Mutating a nanobody against glycine cleavage system H protein

The target is the glycine cleavage system H protein of Gammaproteobacteria, a small lipoyl-carrying protein.

Target sequence: MSNLPPQLRYTESHSWVIFEDDVLLVGITDYAQNALGDIVFVESPEDGMHYQQGQQIGMIESVKTGSDIYAPVTGKVVDVNEALINSPELINEDPYSAWIYKILPASKVEIEQLLTAKDYLNLINKN

Starting nanobody (VHH): EVQLVESGGGLVQAGGSLRLSCAASGFTFSSKAMYWYRQAPGKEREWVAAISSKGDTIYADSVKGRFTISRDNSKNTVYLQMNSLKPEDTAVYYCNVAIFLRGGRYIDYWGQGTQVTVSS

The predicted pose of the binder on its target:
Amino acid sequence: MSNLPPQLRYTESHSWVIFEDDVLLVGITDYAQNALGDIVFVESPEDGMHYQQGQQIGMIESVKTGSDIYAPVTGKVVDVNEALINSPELINEDPYSAWIYKILPASKVEIEQLLTAKDYLNLINKN
Amino acid sequence: EVQLVESGGGLVQAGGSLRLSCAASGFTFSSKAMYWYRQAPGKEREWVAAISSKGDTIYADSVKGRFTISRDNSKNTVYLQMNSLKPEDTAVYYCNVAIFLRGGRYIDYWGQGTQVTVSS
């Protein structure tokens, strides 16, 4: 059973989201990092760029494969985690501490549409 | 109690400028993103601009390059400088703040709005 902190919100594309003051921190779930294996590269979104909800915002490459990541909400990227440039394996070590980017949401109603931990657990356990 | 009071609206000719203000109280203004929305007659309320607590700004495509959002934390005030106004900018403009809660919940607070009318 994947670790799913109850205070987070989740996306169908395996991002987690948490509020930090007035912006959202975004990373990938423990389920996603396990499926990817050893992560060797993170293509972060461009700091300062605007993205639409569901738009491709970056990519994660592992020794096995690559996986696109998608914006959880419409907004502007206001910070990227520079530690992942040299240490992408931090995502494998602790995915819920290894945030990838911060985003200032434009439409706050989109936040209400994000999955709870329970709904995300149901998604990844779909029979 | 959270209060947001907009001012600065009025009637202006196309191509003109207006500056809206929103005085805020009842929360820690310096730690919150502030938003402007607008609602034209017969239309849904739409987002216009946002500014983070650290001064990062984002704009709707329809106003980018013409509108500038800013804030003065010493006065608990957010501003919207509107230049090159067009008749389609005619709307009631609302100031907004969200107070984020645990579990991905938030509470929206709205001002009463200020009317902007742009004549052709």

The site includes target F19, D21 and D22, a strand surface formed by H50, K76, V78 and L104, and the stretch from P105 to helical K108 and E112. Both chains are numbered sequentially, without an antibody scheme. Nothing here is measured in a lab: every structure and outcome is a computed prediction. All mutations are in the binder, and each trial is compared with the reference, the best design up to that point.

Trial 1 combines T57Y, I58S and N96E, and ranks far worse. In the reference, binder T57 makes a backbone hydrogen bond to target K76, I58 covers target H50, G75, K76 and L104, and N96 hydrogen-bonds to target K108. The variant cannot be placed reliably, so its contacts are unknown.

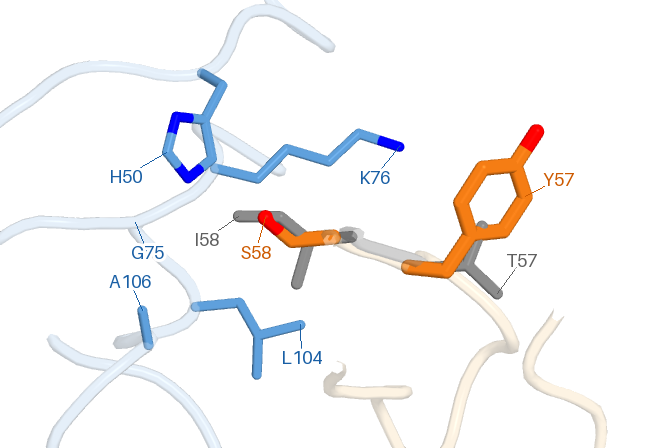
I58S and T57Y near target H50, K76 and L104, with old side chains gray, new ones orange and target residues blue. Dashes in these pictures mark polar contacts in a single prediction; the text goes by what most predictions agree on, which may be fewer bonds.

Trial 2, S52K, N96D and F100K, is predicted to destabilize the complex severely, leaving its geometry uncertain. Lysines replace binder residues that touch target L104 and F19, and charge may suit those nonpolar surfaces poorly. As in trial 1, an acid at binder 96 brings no rescue, despite the nearby target K108.

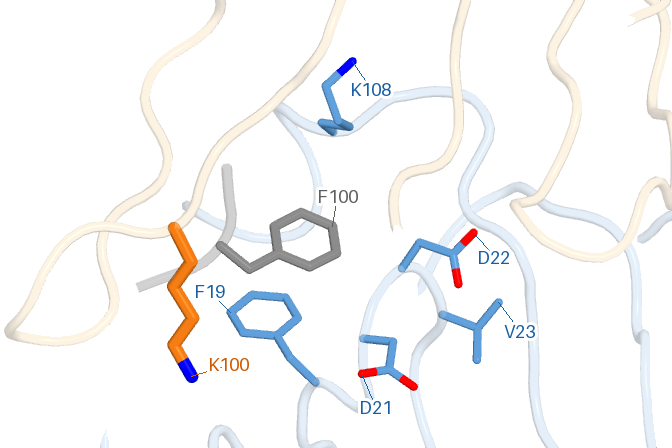
F100K, laid onto the reference pose, near target F19, D21 and D22.

Trial 3, I58D, F100Y and Y106H, is predicted to be tolerated, ranking about level. Binder D58 trades broad nonpolar coverage for a hydrogen bond to target H50 while still touching K76. Binder Y100 keeps only target F19, and H106 stays against target K108 and E112 without the tyrosine's hydrogen bond. Position 58 can evidently be polar, but the starting design remains the reference.

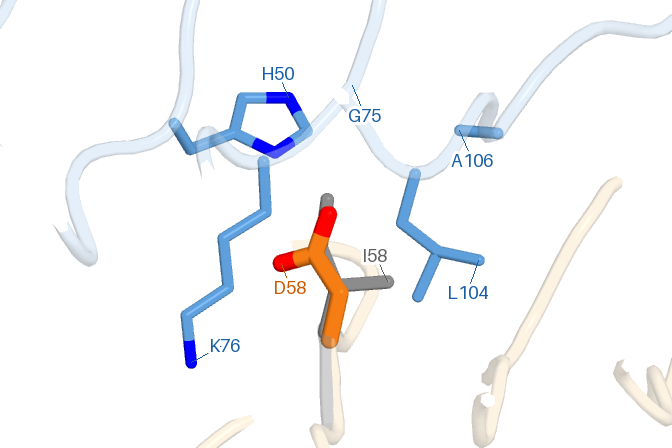
I58D beside target H50, K76 and L104.

Trial 4, A50F, D56I and D108E, is computed to be highly unfavorable, with no dependable binding geometry. Binder A50 only grazes target L104, D56 rests on target V78, and D108 forms a salt bridge with target K108. Phenylalanine may not fit, and glutamate keeps the charge but changes its reach.

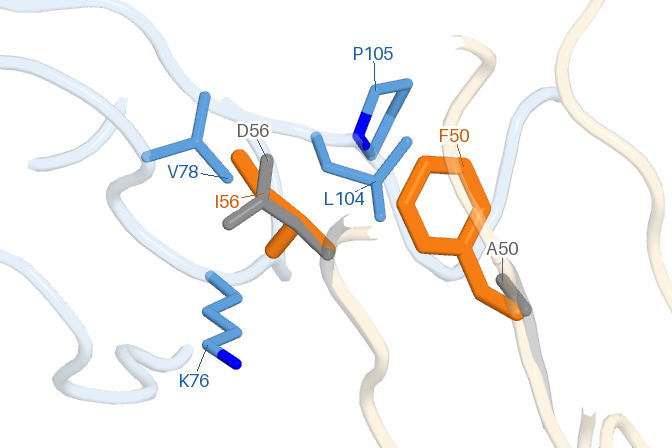
D56I and A50F, laid onto the reference pose, near target K76, V78 and L104.

Trial 5, Y35W and Y106M, is predicted to stabilize the complex. Binder W35 keeps the tyrosine's hydrogen bond to the target P105 backbone and its contact with K108, then adds a bond to the A106 backbone and lies against P105. Binder M106 still touches target K108 and E112 but loses a hydrogen bond. The larger indole is the likelier source of the gain, though it is not isolated. Both mutations enter the reference.

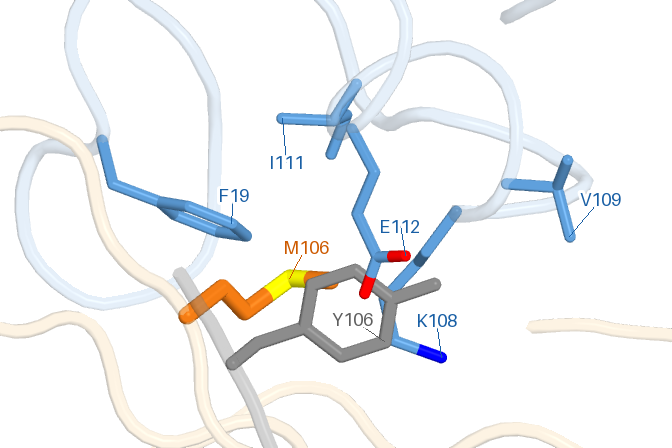
Y106M near target F19, K108 and E112.

Trial 6, A33S, S53A and D108L, ranks far worse, and no convincing complex emerges. Alanine lacks the hydroxyl that binder S53 offers target D22, and leucine cannot form a salt bridge with target K108. Binder A33, which rests on target D22, changes too, so the cause stays open.

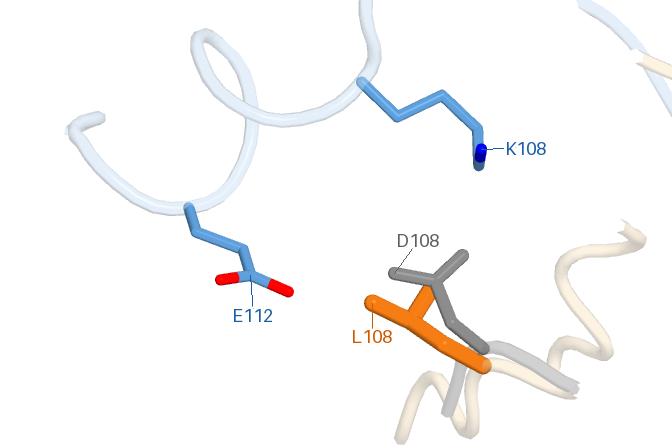
D108L, laid onto the reference pose, near target K108 and E112.

Trial 7 pairs S53Y with M106Y, and predicted affinity falls sharply. Binder Y53 gives up the serine's hydrogen bonds to target D22 and leans on D21, while binder D56 loses a salt bridge with target K76. These losses may outweigh new hydrogen bonds from binder Y106 to target E112 and from the binder's backbone to D22 and K76.

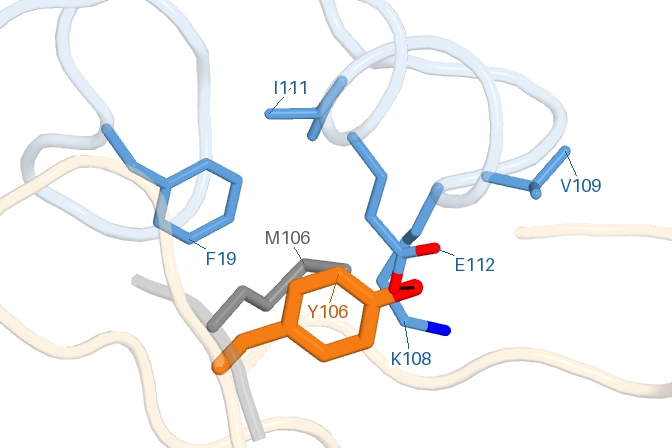
M106Y near target F19, K108 and E112.

Trial 8, A33I and G104A, is predicted to be very damaging. Binder I33 reaches beyond target D22 to F19, L104 and P105, and binder A104 keeps its backbone bond to target R9 while touching Q7. However, binder W35 loses its bond to the target P105 backbone, S52 leaves target L104, and I58 leaves target K76. Extra bulk at 33 may displace better contacts.

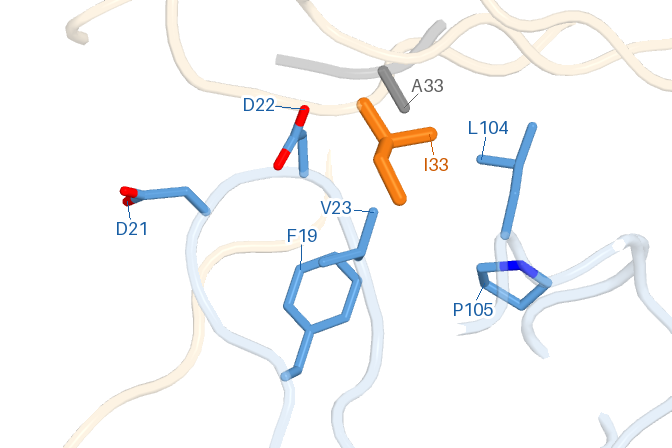
A33I among target F19, D22, L104 and P105.

Trial 9, S31L, D56L and F100L, is computed to be strongly unfavorable, with the binder's placement uncertain. Leucines remove the salt bridge from binder D56 to target K76 and the aromatic ring against target F19. At binder 31, leucine also puts a greasy group near the target's acidic D21 and D22.

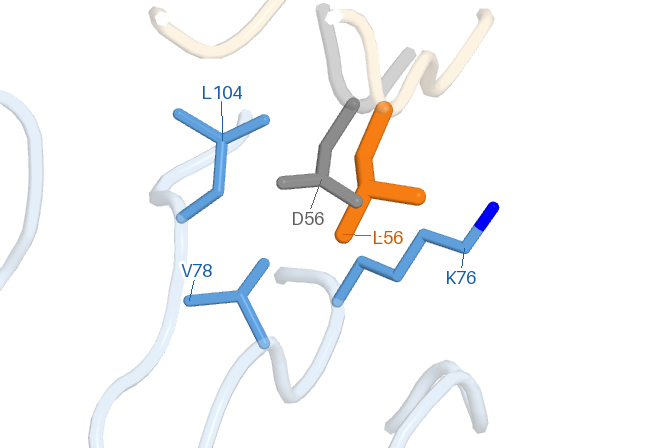
D56L near target K76, V78 and L104.

Trial 10, F100Q, R105E and M106Y, is predicted to be advantageous. Binder Q100 exchanges contact with target F19 for a hydrogen bond to the D21 backbone. Binder Y106 shifts from target K108 and E112 to F19, joined there by binder W35 and A98, which may free position 100 for a polar role. Binder 105 makes no lasting contact before or after. All three mutations are carried forward.

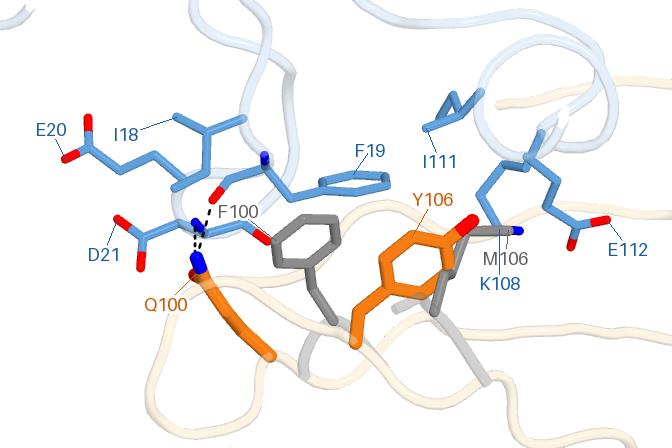
M106Y and F100Q near target F19, D21 and K108.

Trial 11 introduces S31Q, S53Y and K54S, and predicted affinity rises. Binder Y53 drops the serine's hydrogen bonds to target D22, S54 loses a faint contact there, and Q31 only brushes it. Instead, binder K32 forms a salt bridge with D22, A33 adds a backbone bond, and W35 moves from target F19 to D22. That new bridge may explain why S53Y fares differently than in trial 7. This variant becomes the reference.

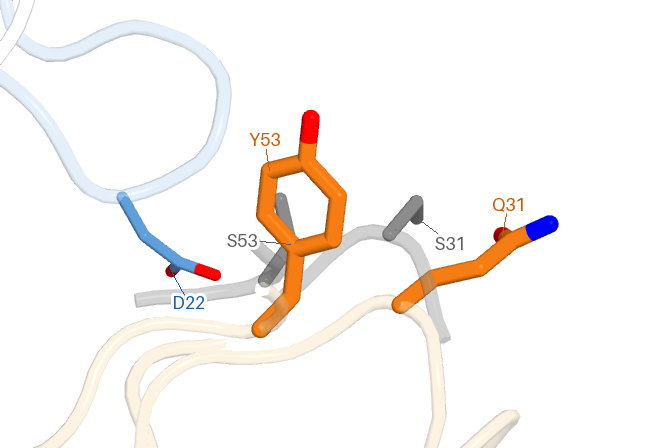
S53Y and S31Q near target D22.

Trial 12, A33Q and D108Q, is predicted to destabilize the complex greatly, and yields no trustworthy arrangement. Glutamine may crowd the spot where binder A33 meets target D22. Neutralizing binder D108 removes a like charge near target E112, but also the salt bridge to K108.

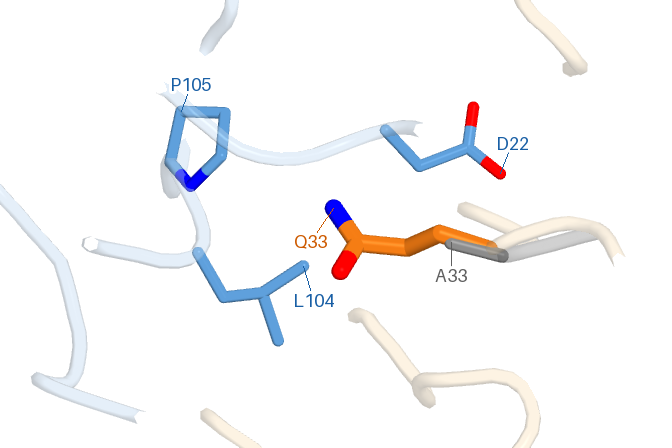
A33Q, laid onto the reference pose, near target D22, L104 and P105.

Trial 13, W35I, A50S and G103L, ranks far worse, without a reliable model of the complex. Binder A50 and G103 only skim the target, whereas W35 spans target D22, P105, A106 and K108. Losing the indole's surface and hydrogen-bond donor is the likeliest cause.

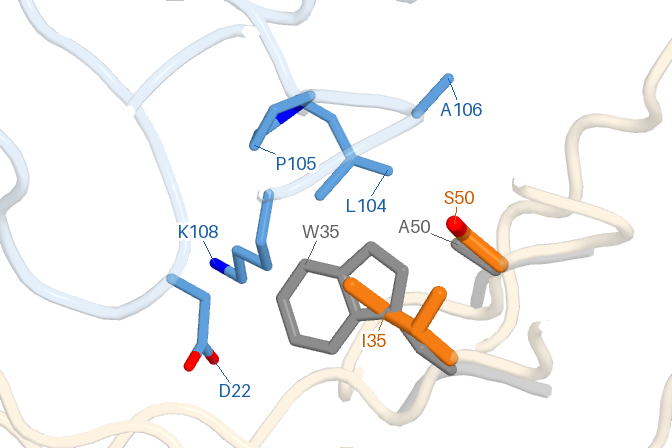
W35I and A50S near target D22, P105, A106 and K108.

Trial 14, D56A, T57V and Y106N, is predicted to be severely damaging, and the docking becomes doubtful. Binder T57 has little contact to lose, but alanine removes the salt bridge to target K76, and asparagine probably covers target F19 and K108 less well than tyrosine.

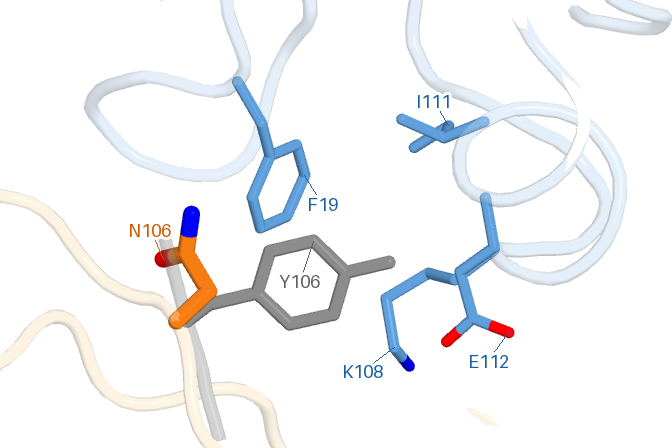
Y106N near target F19, K108 and E112.

Trial 15, K32G, W35Y and N96V, is computed to be highly unfavorable, with no settled pose. It strips the binder's salt bridge to target D22, shrinks the ring over target P105, and removes a hydrogen-bond partner of target K108. Any of these could contribute.

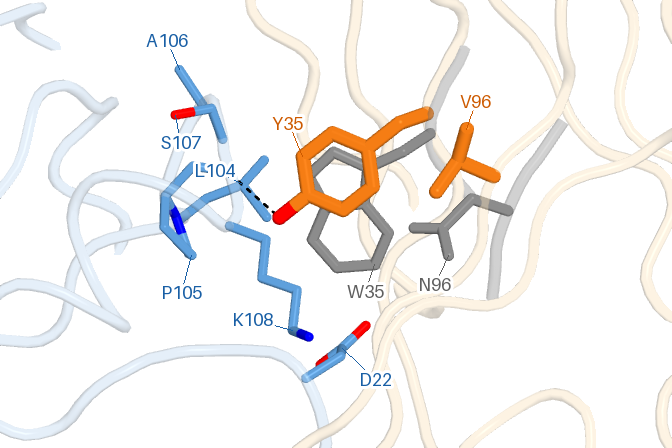
W35Y and N96V near target D22, P105 and K108.

Trial 16, S52T, I58K and D108N, ranks much worse, again leaving the new contacts unknown. Threonine adds bulk against target L104, lysine brings a like charge beside target K76, and asparagine keeps the shape of binder D108 without its charge.

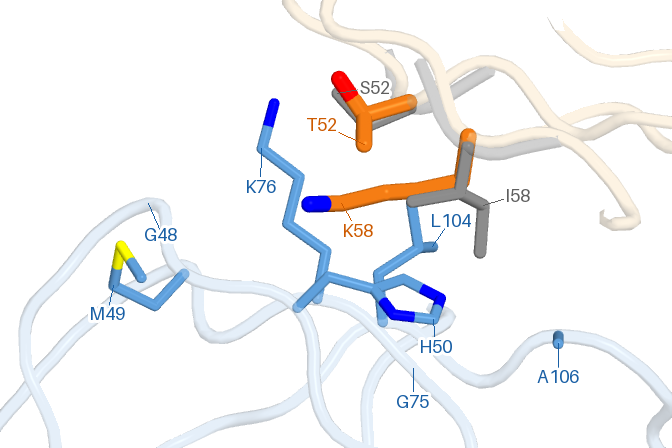
I58K and S52T, laid onto the reference pose, near target H50, K76 and L104.

Trial 17 combines A98P, G103S and G104D, and predicted affinity falls steeply. Binder P98 still touches target F19 and K108, S103 remains peripheral, and D104 meets target Q7. Binder Q100 loses its bond to the target D21 backbone, and W35 shifts from target D22 to L104. These modest changes explain the drop poorly, though adding proline and removing glycines may strain CDR3.

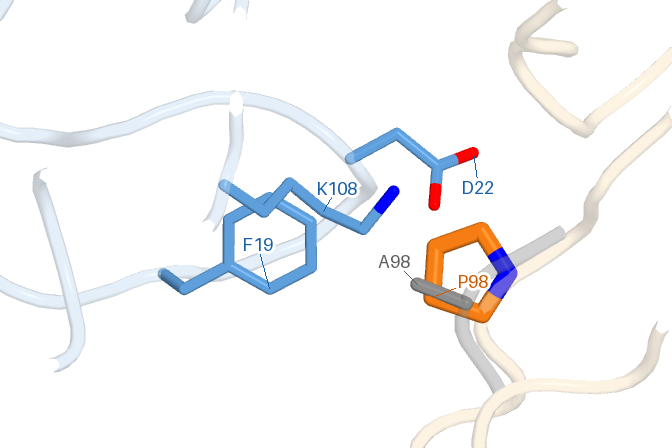
A98P near target F19, D22 and K108.

The best design is that of trial 11, carrying S31Q, Y35W, S53Y, K54S, F100Q and R105E, with position 106 back to tyrosine. It ranks far above the start, and its interface is predicted with confidence.

Final sequence: EVQLVESGGGLVQAGGSLRLSCAASGFTFSQKAMWWYRQAPGKEREWVAAISYSGDTIYADSVKGRFTISRDNSKNTVYLQMNSLKPEDTAVYYCNVAIQLRGGEYIDYWGQGTQVTVSS

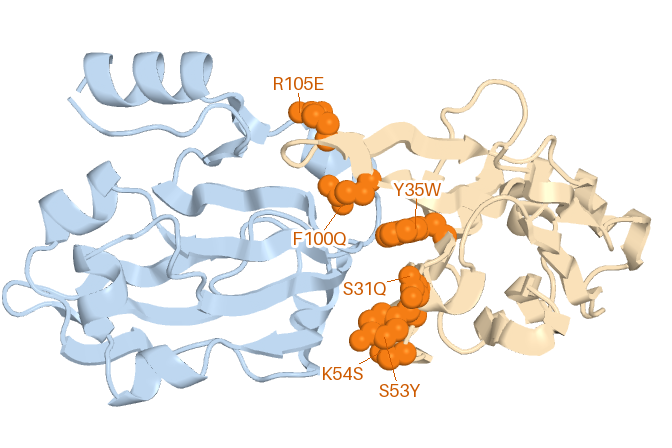
The final complex, with the target pale blue, the binder pale orange and side chains that differ from the start as orange spheres.

The predictions favor surrounding target K108 with binder D108 for charge, N96 and Y37 for hydrogen bonds, and W35, A98 and Y106 for cover. Tryptophan at binder 35 also bonds to the backbone of target P105 and A106. Binder K32 and a small A33 suit target D22, while an acid at binder 56 pairs with target K76. Binder Y106 and A98 cover target F19, with Q100 bonding to the neighboring backbone. Binder S52 and I58 cover target L104, though aspartate appears tolerable at 58.

The predictions disfavor enlarging binder 33, shrinking 35, making 56 nonpolar, replacing N96 or D108, and constraining the CDR3 backbone. Since mutations always came in groups, these preferences are inferences, and S53Y shows that one mutation can accompany a loss or a gain depending on its surroundings.